This site on a tyrosine-type recombinase/integrase from Bacillota poses a problem of mixed chemistry: leucines and aromatic rings lie close beside arginines, lysine and acidic side chains. A binder has to cover greasy surface without stranding the neighboring charges away from water. All structures and outcomes here come from computational predictions assessed at the interface, not from measurements.

Target sequence: MEFQQALDDFLLYLEVEQNYSHNTISSYESDLIIFLGFLQDHKRSTVLEDLTPSLVRRFIQNQTLKRHIQPRTMRRRISSLKSFCQFCLKEQMMSADFMAGIKSPKMDTRLPVYMNLEEVKKLFSYLEQDERSLSLRNEAIFKLLATTGMRRQELIDLSWEQIDLYNETVLVYGKGKKERLLPLHSIMIPLLKRYKASLPKHQTHPLEQWLSS

Starting minibinder: SDEETEKFIKAEYKRDQEVIKFFAKELDEIANEPGGKPSKGALKLLKTMQEINEDFYDENREYLVQ

In silico complex, binder last:
Amino acid sequence: MEFQQALDDFLLYLEVEQNYSHNTISSYESDLIIFLGFLQDHKRSTVLEDLTPSLVRRFIQNQTLKRHIQPRTMRRRISSLKSFCQFCLKEQMMSADFMAGIKSPKMDTRLPVYMNLEEVKKLFSYLEQDERSLSLRNEAIFKLLATTGMRRQELIDLSWEQIDLYNETVLVYGKGKKERLLPLHSIMIPLLKRYKASLPKHQTHPLEQWLSS
Amino acid sequence: SDEETEKFIKAEYKRDQEVIKFFAKELDEIANEPGGKPSKGALKLLKTMQEINEDFYDENREYLVQ
Repeated sequence: MEFQQALDDFLLYLEVEQNYSHNTISSYESDLIIFLGFLQDHKRSTVLEDLTPSLVRRFIQNQTLKRHIQPRTMRRRISSLKSFCQFCLKEQMMSADFMAGIKSPKMDTRLPVYMNLEEVKKLFSYLEQDERSLSLRNEAIFKLLATTGMRRQELIDLSWEQIDLYNETVLVYGKGKKERLLPLHSIMIPLLKRYKASLPKHQTHPLEQWLSS
Repeated sequence: SDEETEKFIKAEYKRDQEVIKFFAKELDEIANEPGGKPSKGALKLLKTMQEINEDFYDENREYLVQ
């Protein structure tokens, strides 16, 4: 079965059987069309039975390394591919799971819980109650350090592209160029939204101060 | 303008130092209580805050040097 034919059936399934909104269905369609475009651009078979996990890993590499898409977008595209793949398997449109062993960017769920609750409360109360500060910068910096435990250099180098306020995650490039995906504490979401809105739109780094870039 | 930049940088530096001083004082008070000891994570956070403040000073010396 051709990929496009299975895609049309999948989108109908999402609408009729899952009752997804038009915007949600369009998001799935967009992600899957981008994968189809990759197959076509690299002159690969568009028949479902010919798809392999190796081919999917090449797609992920292409998107992250050459197209420089954000981790949140890649996670969504992998999720869309997994949902499509499971639908195709369930409907017996193919015999092999071409998403087998495919992992999203790793989520580091080990938050630093090395401060006790009293210490956290004292620091955060001070940061929140100081009416003299109109700058959201120091509140965001110190709360982000306290809730994620990221290293000094990781915070200094942090770009807004690494912060996913919608999925509530931050991608950190750590020691040895290892990536790790950290959850953002719920208190950080409204704070970081306000802080980002207060910055010049071209500022790519939360800590950037009057830099020429 | 440079005047606006200077005011912003001075205010941010002063604010960071006030937060650091407050947190250092709170951890010292915990250390002085019977059986008290600041957590290892709190001490690491304080050290990191100080290092970031030093980096901010070094990068903005033209506005902060007395």

The binder has 66 residues and meets the site with two helices. Every residue I mention with a number above 100 belongs to the target. Each variant is built on the best design so far and compared with it.

I52L and E59K both alter helix 2, where Ile52 rests against the target's Leu145 and Arg152 and Glu59 has no consistent partner. The variant comes out far ahead in the prediction, and both mutations are kept. Leu52 touches Arg152 and Ile156 and makes a backbone hydrogen bond to Trp210, while Lys59 lies against Trp210 and hydrogen bonds to its backbone. This extra anchoring probably helps, though neither mutation can take the credit alone.

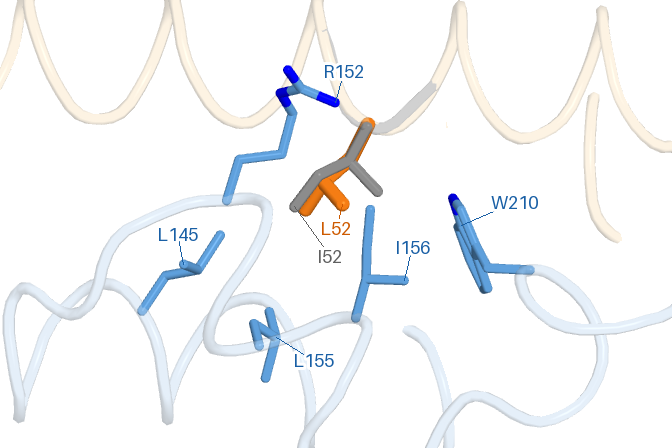
I52L beside Leu145, Arg152, Ile156 and Trp210, with the old side chain gray, the new one orange and target residues blue. Dashes in these pictures mark polar contacts in a single prediction; the text follows the consensus of the predictions, so the two can differ.

R15H changes a helix 1 arginine touching Leu134 and Asn138, and M49W a helix 2 methionine touching Phe142. Together they are expected to hurt badly. The binder cannot be placed reliably, so there are no new contacts to interpret. Histidine may lack the reach, or tryptophan may crowd Phe142.

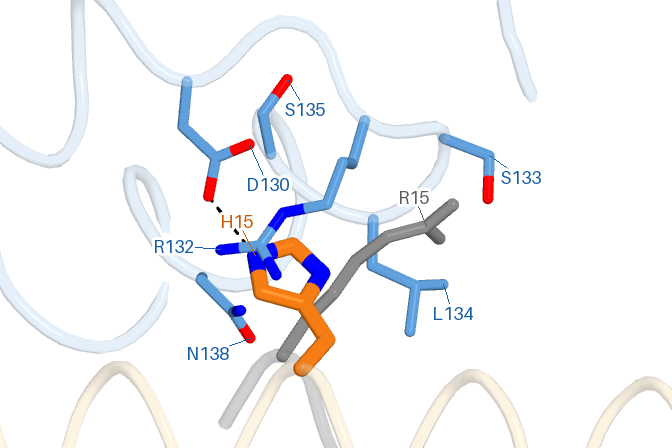
R15H near target residues Arg132, Leu134 and Asn138.

E12W and V19N fall on helix 1. Glu12 forms a salt bridge with Arg137 and a hydrogen bond to Ser135, and Val19 nestles among Tyr126, Leu127 and Phe142. This variant comes out far behind, with no dependable binding mode. It removes a charge pair and puts an amide in a greasy spot, and either could be costly.

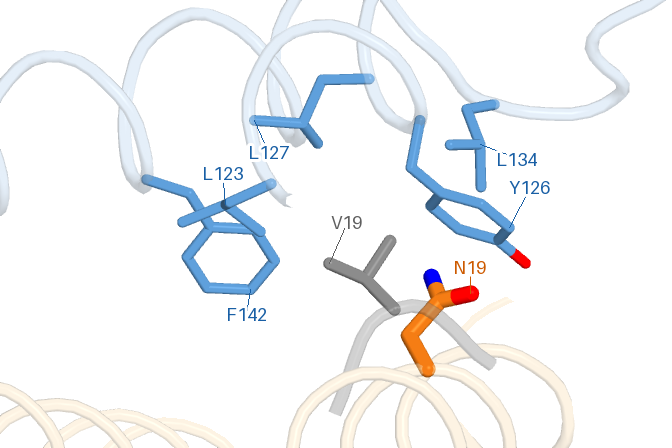
V19N overlaid on the earlier pose, among target residues Tyr126, Leu127 and Phe142.

E12D and R15N shorten the glutamate paired with Arg137 and the arginine lying against Leu134 and Asn138. The prediction puts the pair far behind and leaves its placement uncertain. Aspartate keeps the negative charge, so lost reach at either position, or the loss of arginine's charge, is a plausible cause.

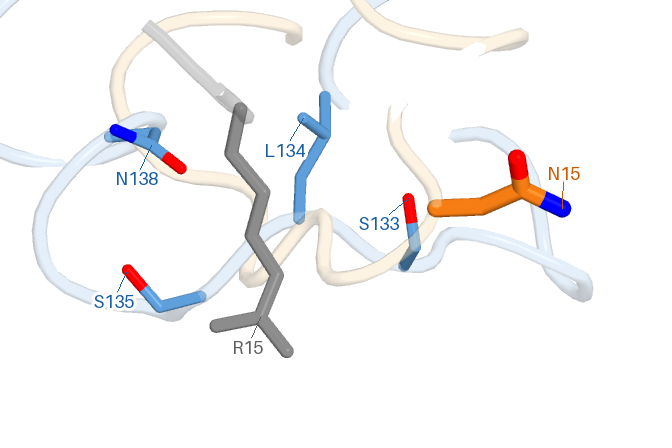
R15N overlaid on the earlier pose, near target residues Leu134 and Asn138.

F23R and F56Q replace a ring on each helix: Phe23 against Met115 and Leu123, and Phe56 against Trp210. This is expected to hurt a great deal. No convincing complex emerges, probably because polar side chains make poor covers for these hydrophobic patches.

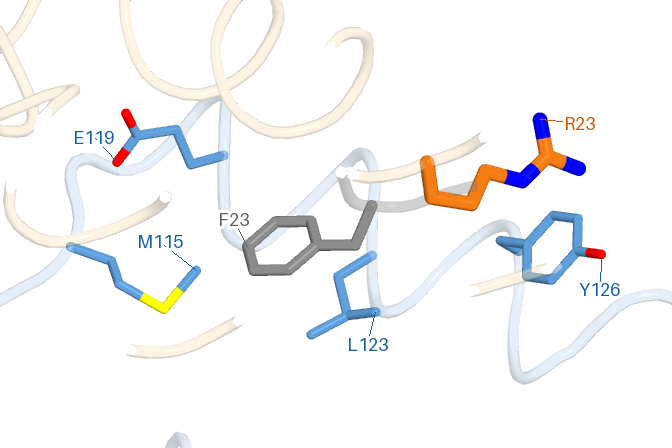
F23R on the earlier pose, with target residues Met115, Glu119 and Leu123.

On helix 2, K40M changes a lysine that only grazes Val113, and L52E the leucine beside Arg152 and Ile156. The variant lands far behind in the prediction, without a trustworthy pose. Glutamate might in principle pair with Arg152, but burying its charge beside Ile156 could cost more than that gains. A contribution from K40M cannot be excluded.

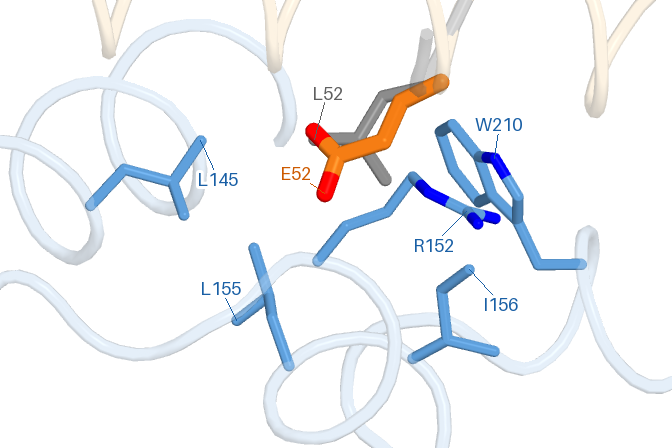
L52E on the earlier pose, with target residues Arg152, Leu155 and Ile156.

V19I enlarges the valine among Tyr126, Leu127 and Phe142, while F22K replaces a ring one turn along that touches Lys122 and Tyr126. The combination is expected to hurt considerably. Ile19 trades Tyr126 for Asn138, and Lys22 retains only Tyr126. Also gone are Glu26's salt bridge to Lys122, Leu27's contact with Glu119 and Leu52's hydrogen bond to Trp210. The new lysine may repel Lys122, or the extra bulk at 19 may nudge the helix.

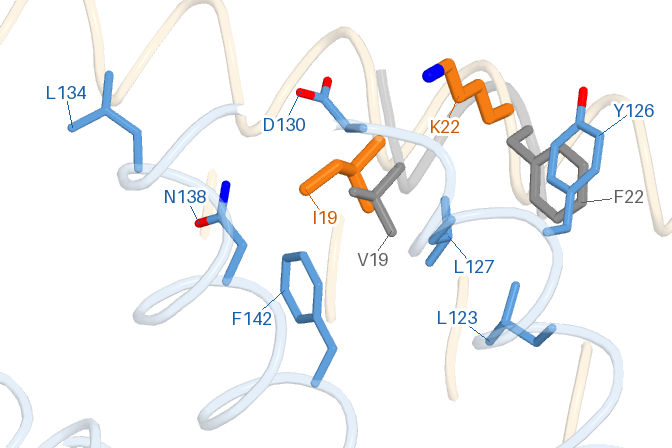
V19I and F22K with target residues Tyr126, Leu127, Asn138 and Phe142.

E12I and D16M put hydrophobic side chains in place of the two helix 1 acids paired with Arg137. Asp16 also hydrogen bonds to Asn138 and touches Phe142. The result comes out far behind, with no reliable docking. Arg137 is presumably left without a countercharge from the binder.

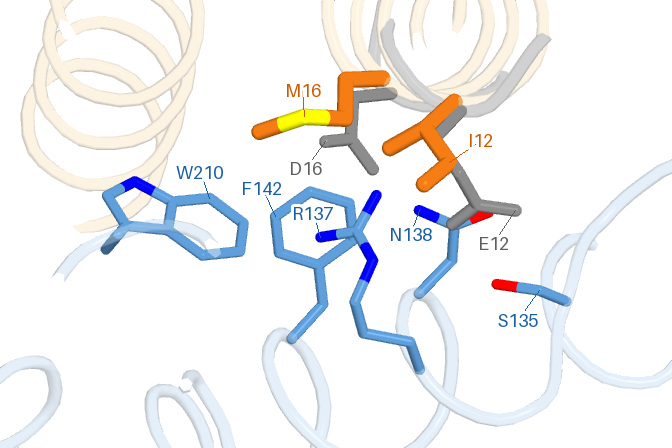
E12I and D16M overlaid on the earlier pose, near target residues Arg137, Asn138 and Phe142.

V19I is next combined with F23I, altering the valine by Tyr126, Leu127 and Phe142 and the ring on Met115 and Leu123. The prediction places this far behind and settles on no clear arrangement. Both variants carrying Ile19 fare poorly, but neither isolates it. Since these side chains stay hydrophobic, shape seems to matter as well.

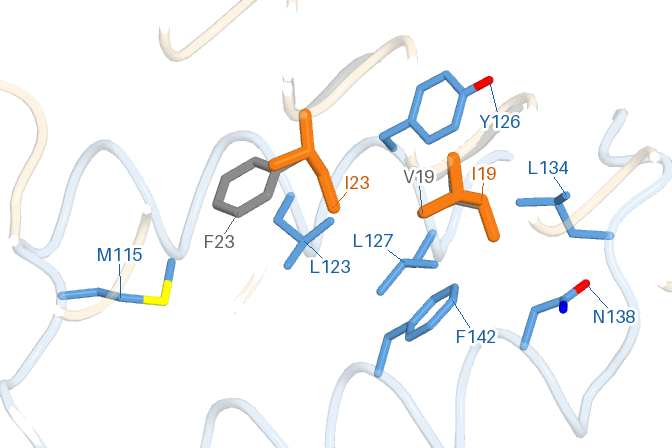
V19I and F23I on the earlier pose, with target residues Met115, Leu123, Tyr126 and Phe142.

F8A on helix 1 and N60E on helix 2 change two residues that merely brush Gln209. They are expected to help, and both carry forward. Ala8 has no regular contact, while Glu60 pairs with Arg137 and touches Leu207. The binder shifts, bringing Ile9 onto Leu207 and Phe23 and Ile30 onto Glu119. It gives up Leu45's contact with Met115, Asp55's packing against Arg152 and Leu52's hydrogen bond. The gain could come from the added charge pair, the new seating, or both.

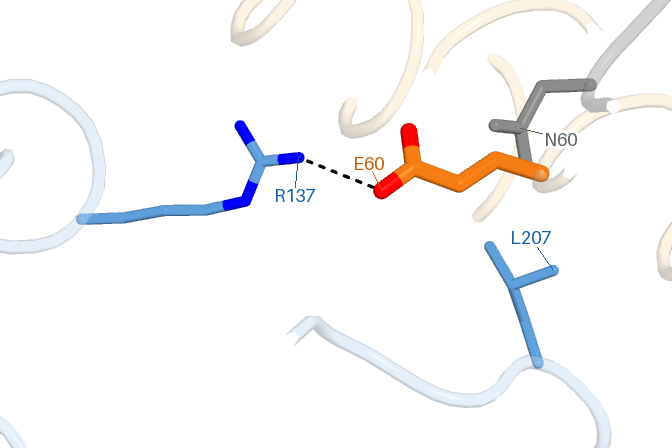
N60E with target residues Arg137 and Leu207, the old binder overlaid on the new pose.

E12I and R15N remove Glu12, still paired with Arg137, and Arg15, which now lies against the like-charged Arg132. This variant comes out far behind, and its position on the target is unresolved. Any relief of repulsion is apparently outweighed by losing the salt bridge or the arginine's packing.

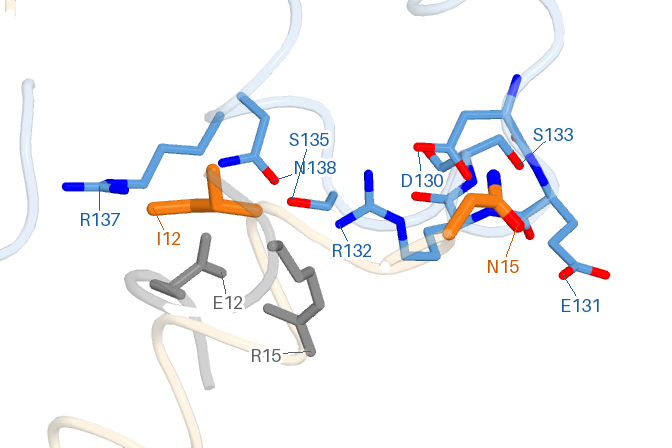
E12I and R15N on the earlier pose, near target residues Arg132 and Arg137.

F56I and E60W act on helix 2, where Phe56 now sits among Ile141, Ile156 and Trp210, and Glu60 meets Arg137 and Leu207. The mutations are expected to hurt severely, and no credible pose results. Isoleucine may underfill the ring's space, while tryptophan adds bulk and removes a charge.

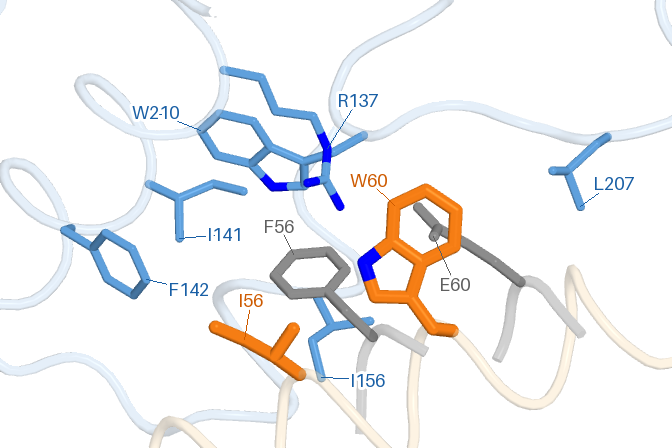
F56I and E60W on the earlier pose, with target residues Arg137, Ile141, Ile156 and Trp210.

E12H and E60Y exchange two glutamate partners of Arg137 for rings. In the prediction the pair falls far behind. His12 touches Leu134, Arg137 and Trp210 and hydrogen bonds to Glu208, and Tyr60 reaches Leu211. But the binder moves, pulling Ile9 off Leu207 and Phe56 off Ile141 and Ile156. The new contacts seem a poor trade for the salt bridges and hydrophobic packing.

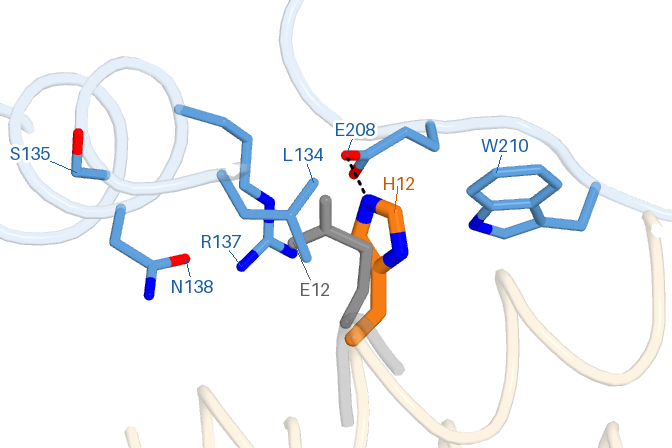
E12H among target residues Leu134, Arg137, Glu208 and Trp210.

T5K changes a helix 1 threonine touching Leu207, and L45V shortens a helix 2 leucine against Tyr114, Leu145 and Ala146. This is expected to hurt substantially. Lys5 finds no lasting partner, and Val45 swaps Ala146 for Met115. The pose shifts, adding some contacts, including a hydrogen bond from Glu12 to Asn138, but separating Ile9 from Leu207 and Asp16 from Phe142. Poorer coverage of Leu207, or valine's shorter reach and weaker helix preference, could be responsible.

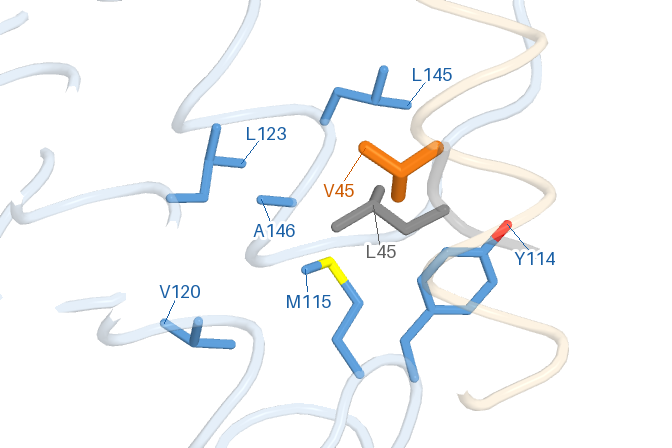
L45V with target residues Tyr114, Met115, Leu145 and Ala146.

A8F and A11L enlarge two helix 1 alanines that make no persistent target contact. The variant comes out ahead in the prediction, and both mutations are kept. Phe8, which had only brushed Gln209 before the binder shifted, now lies against Leu134, His205 and Leu207, and Leu11 joins it on Leu134. Together they probably bury more of these target loops, suggesting that a side chain's value depends on the pose around it.

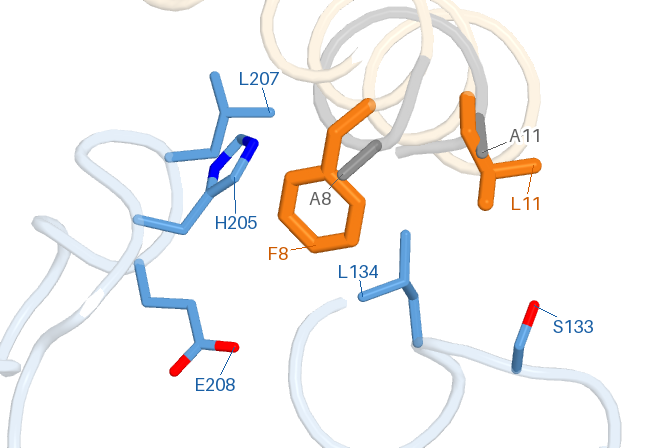
A8F and A11L with target residues Leu134, His205 and Leu207.

That variant is the best overall, far ahead of the start and with a confidently predicted interface. Its net mutations are A11L, I52L, E59K and N60E.

Final sequence: SDEETEKFIKLEYKRDQEVIKFFAKELDEIANEPGGKPSKGALKLLKTMQELNEDFYDKEREYLVQ

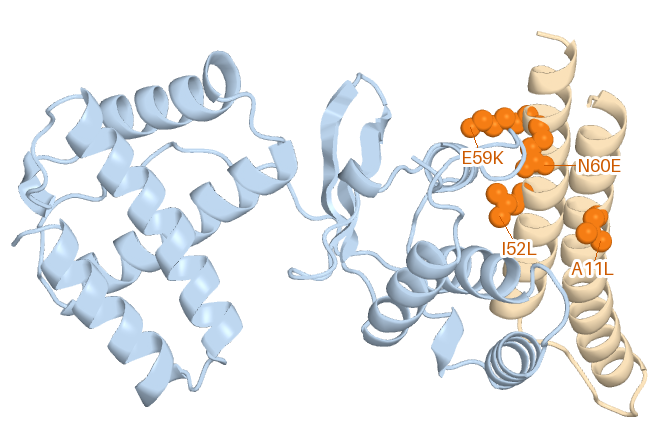
The final complex, with the target pale blue, the binder pale orange and side chains that differ from the start as orange spheres.

For this target, the predictions favor a closely fitted hydrophobic center. Val19, Phe22 and Phe23 on helix 1 cover the surface around Leu123, Tyr126 and Leu127. On helix 2, Leu45 and Met49 cover Leu145 and Phe142, while Leu52 and Phe56 meet Leu155 and Ile156. Thr5, Phe8, Ile9 and Leu11 extend the packing to the loop residues Leu134 and Leu207.

Around that center, they favor complementary charges: Glu12 and Asp16 for Arg137, Glu18 for Arg132, Glu26 for Lys122, Glu51 and Asp55 for Arg152, and Lys59 for Asp157. They also favor keeping Arg15 despite its positive neighbor, and Glu60, although the final model retains only its Leu207 contact. Because the mutations came in pairs, the cautions are inferences: avoid removing or shortening the acids near Arg137, putting polar groups in the hydrophobic center, or assuming that one greasy side chain can stand in for another.